Reading mutations in an antibody against a hydrogenase maturation factor

The target, a hydrogenase maturation factor or one domain of it: MEKMYSYKGFEVTVKLLDVRAVSSEFTYGPPVGYVAEARICTAEPRRPIGVPIRLVAEGNRVFGTIDDALAAGFGAAQHAIDDRAAP

The starting antibody Fv: VH: QVQLVQSGAEVKKPGASVKVSCKASGYNFISSAINWVRQATGQGLEWMGWIIIKFRVAGYAQKFQGRVTMTRNTSISTAYMELSSLRSEDTAVYYCARLEGRGIAGYFAYWGQGTTVTVSS VL: QSVLTQPPSVSAAPGQKVTISCSGSSSNIGRHDVSWYQQLPGTAPKLLIYDDNKRPSGIPDRFSGSKSGTSATLGITGLQTGDEADYYCGTLDSRSVNFEVFGGGTKLTVL

Residues are numbered sequentially along each chain, and antibody residues are marked heavy or light. At the start, heavy CDR-H2 and the neighboring framework pair backbones with target Val56, Glu58 and Gly59, while heavy Ile52 and Phe55 lean on a target helix at Gly75, Ala76 and His79. The light chain meets the target from Gly50 to Arg54. All structures and binding effects here are model predictions, so experiments might show something different.

1. Does heavy Ala58Phe help or hurt? Prediction: it hurts badly. Heavy Ala58 forms a backbone hydrogen bond with target Val56, and with phenylalanine the complex cannot be modelled reliably. Such closely paired backbones probably leave little room for a ring.

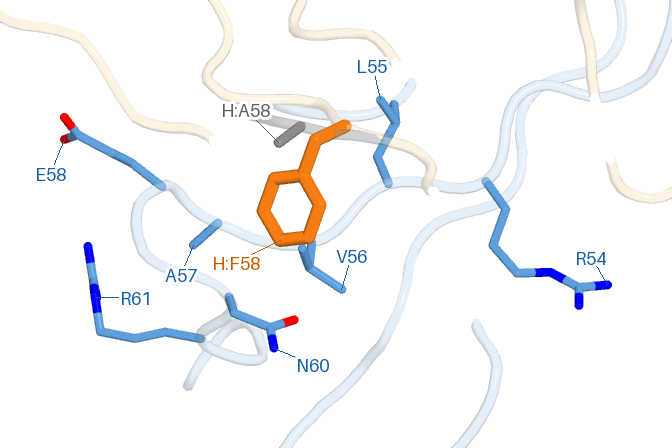
Heavy Ala58Phe is overlaid on the earlier pose, with the old side chain gray, the new one orange, and target residues including Val56 and Glu58 blue. Dashes in these pictures mark polar contacts in a single prediction; only those that persist from model to model count as bonds in the text.

2. How does heavy Gly101Gln with light Asn98Leu stack up against the starting design? Prediction: far behind it. Heavy Gly101 only grazes target Asp83, whereas light Asn98 hydrogen-bonds to the backbone of target Arg54, which a leucine side chain cannot do. The variant has no dependable pose, and either mutation could be responsible.

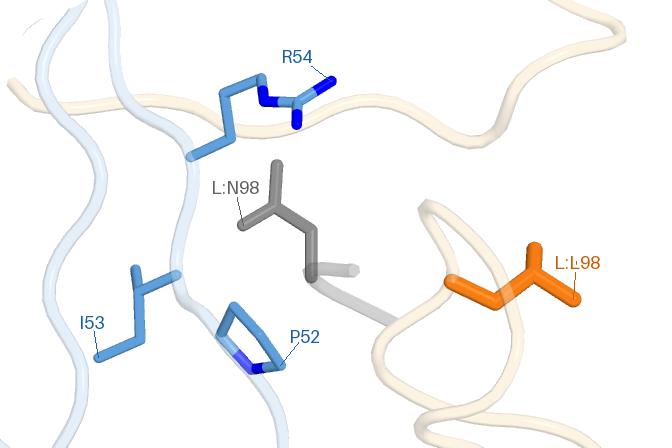
Light Asn98Leu is overlaid on the earlier pose beside target Pro52, Ile53 and Arg54.

3. True or false: light Phe99Gly boosts affinity? Prediction: true, by a large margin, and the mutation is carried forward. Both residues merely brush target Val51, so their contacts do not explain the gain. Glycine may let CDR-L3 settle into a more suitable shape.

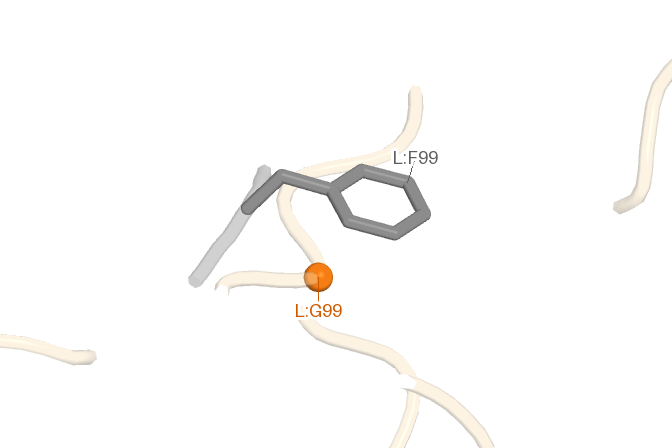
Light Phe99Gly is shown with no target residue near enough to draw.

4. Which binds more tightly, the light His32Asn variant or the best design so far? Prediction: the best design so far. In CDR-L1, histidine rests against target Gly50, which the smaller asparagine hardly reaches. Light Ser94 gains a hydrogen bond to that glycine's backbone, but heavy Gly101 loses one with target Arg84. The ring may simply cover this target loop better.

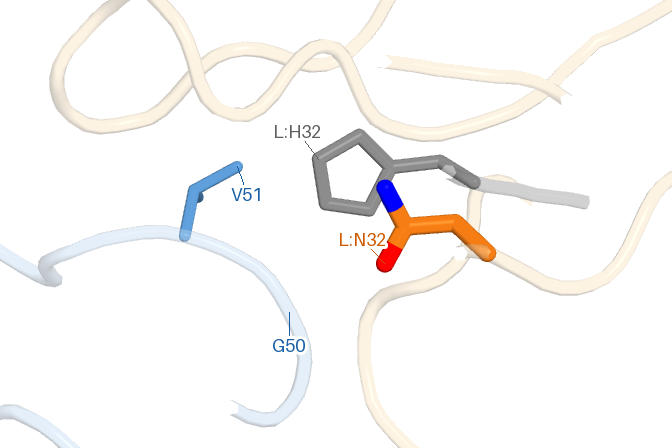
Light His32Asn appears beside target Gly50 and Val51.

5. How does heavy Arg102Lys with light Asn98Thr fare against the best design so far? Prediction: it fares far worse. Heavy Arg102 lies near the similarly charged target Arg84, while light Asn98 hydrogen-bonds to the backbone of target Pro52 and Arg54. Threonine may be too short to replace asparagine, but no reliable pose emerges, and this pair cannot separate the two effects.

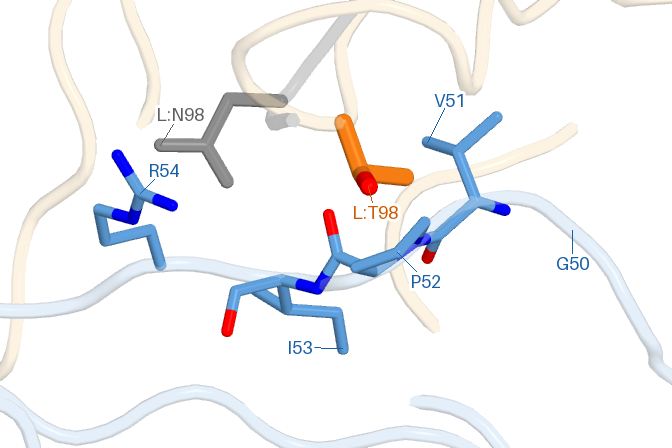
Light Asn98Thr is overlaid on the earlier pose along target Gly50 to Arg54.

6. After heavy Ala105Trp, does binding go down? Prediction: no, it goes up, and the mutation is kept. Alanine in CDR-H3 scarcely reaches target Gly50, whereas tryptophan spreads across target Ile40, Ile49, Gly50, Val51, Ile53 and Ala80. Filling this largely nonpolar patch probably outweighs the contacts lost elsewhere, including that of heavy Val57 with target Ala72.

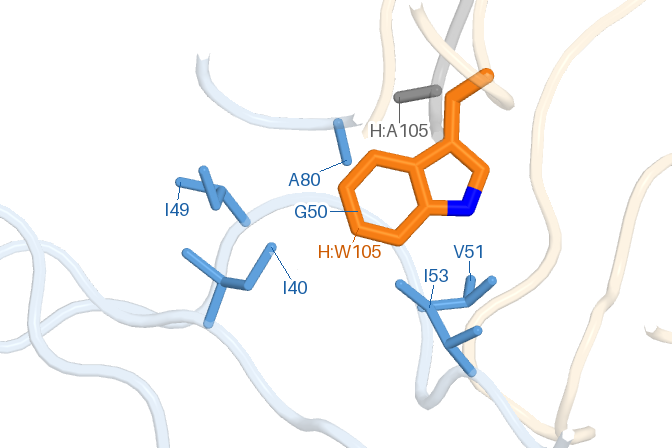
Heavy Ala105Trp appears among target Ile40, Ile49, Gly50, Val51, Ile53 and Ala80.

7. Do light Ser94Thr and Ser96Tyr together help or hurt? Prediction: neither, so both serines stay. Before and after, these CDR-L3 positions only skim the target loop from Gly50 to Pro52. The added bulk finds no firm contact.

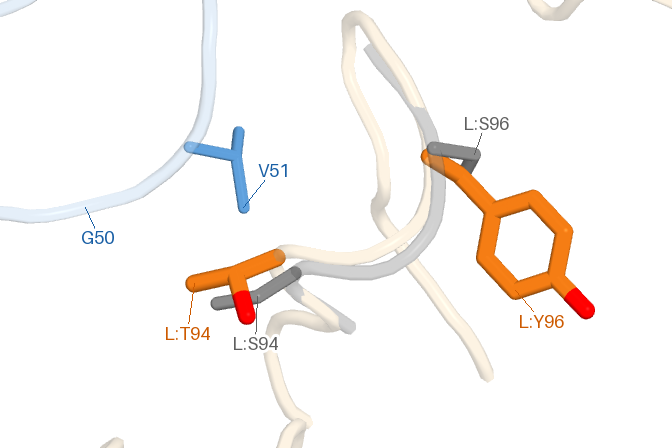
Light Ser94Thr and Ser96Tyr appear near target Gly50 and Val51.

8. Where does heavy Ile104Leu with heavy Phe108Leu stand against the best design so far? Prediction: roughly level, and the pair is not kept. Heavy Leu104 retains isoleucine's contacts with target Ile53 and Ala80 and adds target His79. Heavy position 108 has no lasting target contact either way. The extra packing may be minor, or offset by the second mutation.

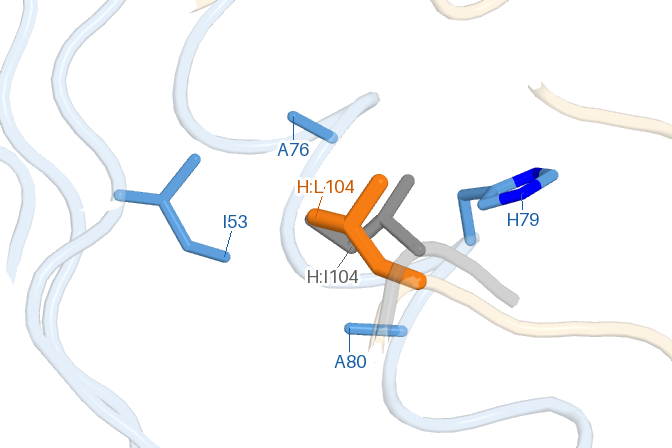
Heavy Ile104Leu appears with target Ile53, Ala76, His79 and Ala80.

9. True or false: heavy Glu100Asp raises affinity? Prediction: false, it stays about level, and glutamate remains. Glutamate makes no persistent target contact, and aspartate only grazes target Asp83. Shortening a peripheral side chain while keeping its charge seems to matter little.

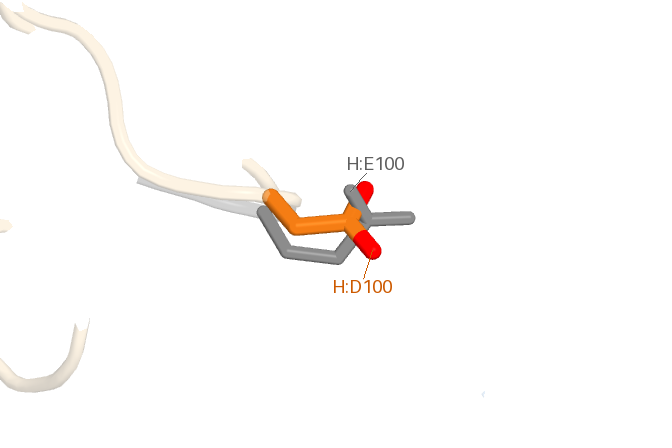
Heavy Glu100Asp is shown with no target residue within drawing range.

10. Which binds more tightly, the heavy Ile104Glu variant or the best design so far? Prediction: the best design so far. Glutamate gives up the packing against target Ile53 and Ala80, and its backbone bonds to target Arg84 instead. Heavy Arg102 also loses its hydrogen bond to target His79. A charge probably suits this nonpolar patch poorly.

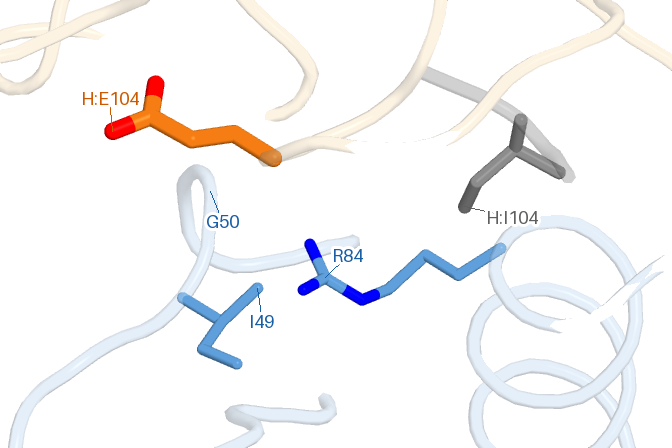
Heavy Ile104Glu appears near target Ile49, Gly50 and Arg84, with the earlier antibody overlaid on the new pose.

11. How does heavy Ala58Asp fare? Prediction: worse than the best design so far. Aspartate keeps the backbone bond with target Val56, touches target Glu58 and adds hydrogen bonds to the backbone of target Gly59 and Asn60. The cost of crowding or partly burying a charge may exceed their value. Together with the phenylalanine variant, this suggests a position for a small, neutral residue.

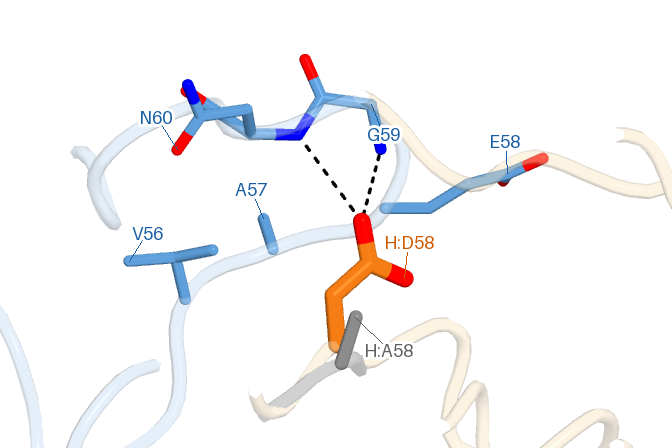
Heavy Ala58Asp appears along target Val56 to Asn60.

12. After heavy Arg102Lys alone, does binding go down? Prediction: no, it stays about level, and arginine is retained. Arginine now forms a salt bridge with target Asp82, and its backbone bonds to target His79 and Asp83. Lysine keeps only the last bond and rests against that aspartate. This tolerance points to light Asn98Thr as the likelier problem in variant 5, although the surrounding design has since changed.

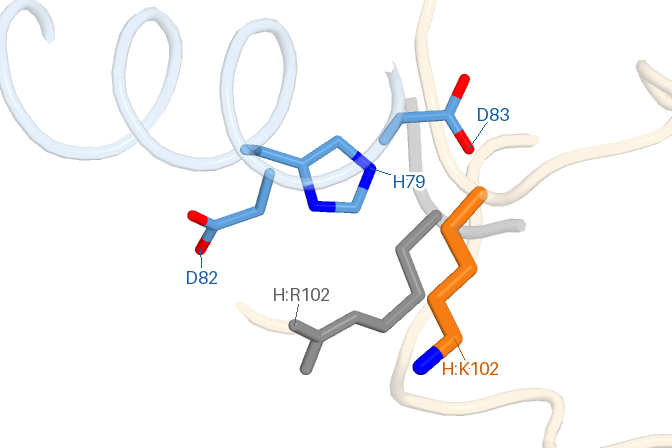
Heavy Arg102Lys appears beside target His79, Asp82 and Asp83.

13. Does light Leu92Trp help or hurt? Prediction: it hurts. Leucine in CDR-L3 lies against both target Gly50 and Val51, while tryptophan holds only the valine. The large, rigid ring probably follows the target loop less closely.

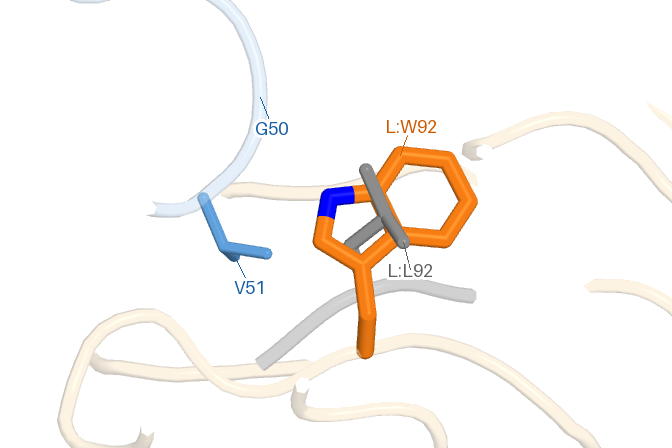
Light Leu92Trp appears beside target Gly50 and Val51.

14. How does light Val97Ile stack up against the best design so far? Prediction: roughly level, so valine stays. Both branched side chains sit against target Pro52 and Arg54, and the extra carbon reaches no new partner.

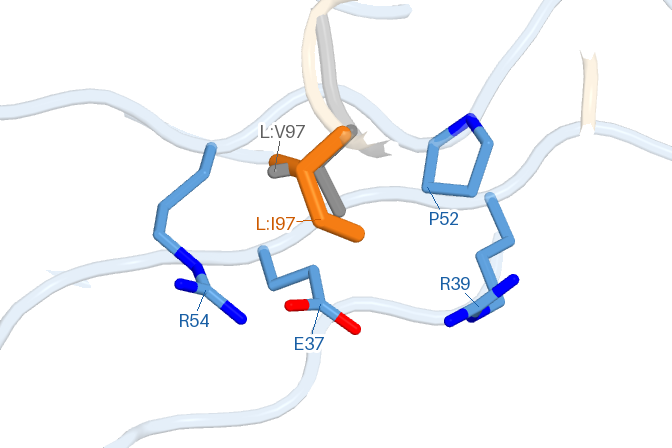
Light Val97Ile appears with target Glu37, Arg39, Pro52 and Arg54.

15. True or false: heavy Gly103Arg strengthens binding? Prediction: false, it weakens it. Glycine's backbone hydrogen bond to target Asp83 gives way to packing and a salt bridge with the same residue. An exposed charge pair may be worth less than the backbone geometry that glycine allows in CDR-H3.

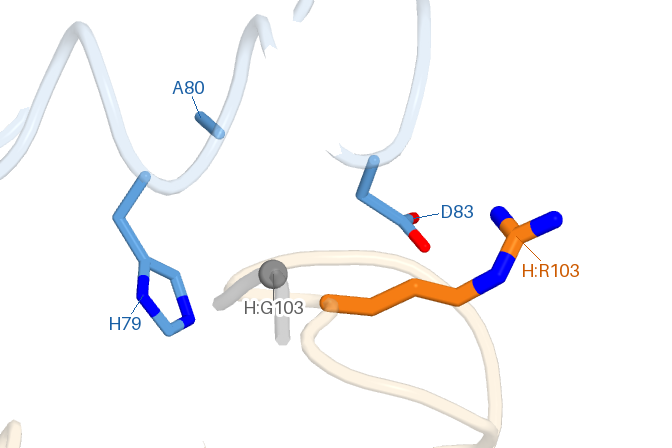
Heavy Gly103Arg appears beside target His79, Ala80 and Asp83.

16. Which binds more tightly, the variant with heavy Phe55Leu and Ile104Leu or the best design so far? Prediction: the variant, and both mutations are carried forward. Heavy Leu55 covers target Gly75 as phenylalanine does, while heavy Leu104 again adds target His79 to its contacts with target Ile53 and Ala80. The leucines may fit the helix better, but neither is tested alone, so the credit belongs to the pair.

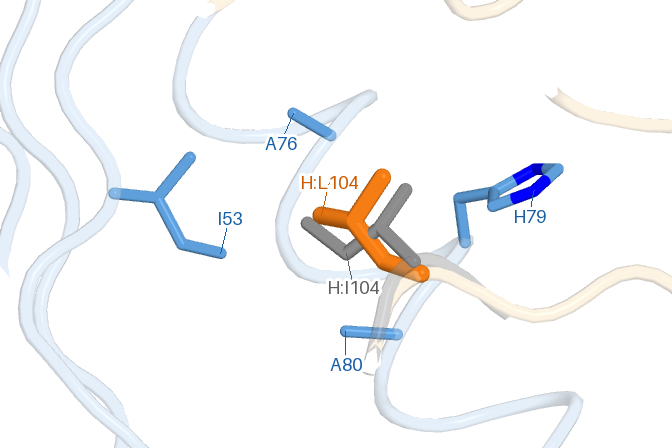
Heavy Ile104Leu is drawn among target Ile53, Ala76, His79 and Ala80.

17. How do light Ser96Phe and Asn98Met fare together? Prediction: worse than the best design so far. Light position 96 still only brushes target Val51 and Pro52. Light Met98 keeps the backbone pairing with target Pro52 and lies against target Ile53 and Arg54, but loses the hydrogen bond to the latter's backbone. That loss is a plausible cause, though it is not isolated.

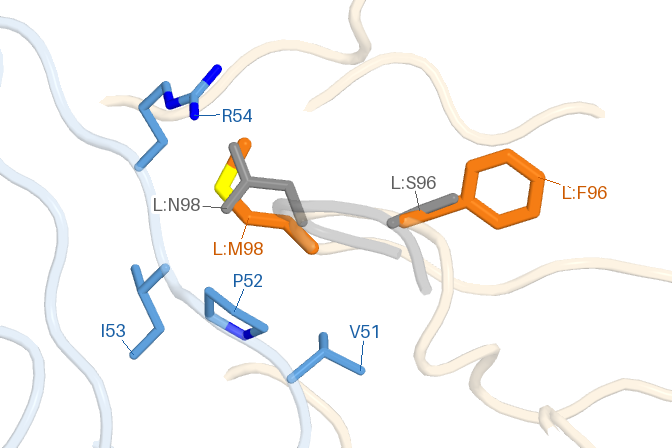
Light Asn98Met and Ser96Phe appear along target Val51 to Arg54.

The best design overall is variant 16, which carries light Phe99Gly and heavy Phe55Leu, Ile104Leu and Ala105Trp. It is predicted to bind far better than the start, with a confidently modelled interface.

Its sequence: VH: QVQLVQSGAEVKKPGASVKVSCKASGYNFISSAINWVRQATGQGLEWMGWIIIKLRVAGYAQKFQGRVTMTRNTSISTAYMELSSLRSEDTAVYYCARLEGRGLWGYFAYWGQGTTVTVSS VL: QSVLTQPPSVSAAPGQKVTISCSGSSSNIGRHDVSWYQQLPGTAPKLLIYDDNKRPSGIPDRFSGSKSGTSATLGITGLQTGDEADYYCGTLDSRSVNGEVFGGGTKLTVL

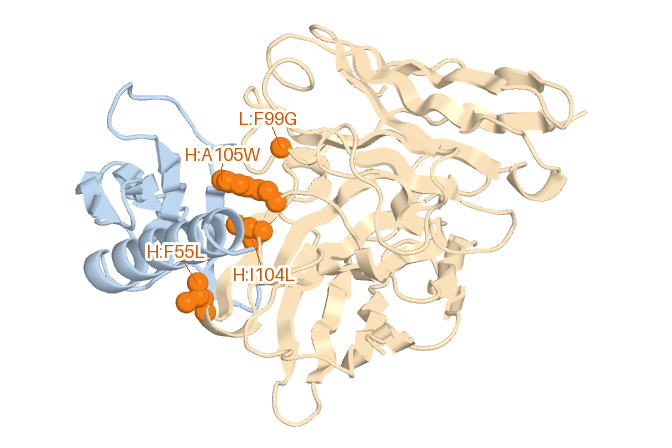
The whole final complex shows the target in pale blue, the antibody in pale orange, and side chains that differ from the start as orange spheres.

What does this target want from a binder? The predictions favor nonpolar side chains over target Ile53 and Ala80, with tryptophan at heavy 105 and leucine or isoleucine at heavy 104. The best combination has leucines at both heavy 55 and 104. Along target Val56 to Gly59, they favor backbone pairing with a small alanine at heavy 58. Around target Gly50 to Arg54, they favor light His32 and Leu92, a branched nonpolar residue at light 97, glycine at light 99, and probably the hydrogen-bonding light Asn98, which is only ever changed alongside another residue.

The predictions discourage bulk or charge at heavy 58, an acid at heavy 104, arginine in place of heavy Gly103, and tryptophan at light 92. A new hydrogen bond or salt bridge does not by itself promise better predicted binding, since the side chain must also suit the space it occupies.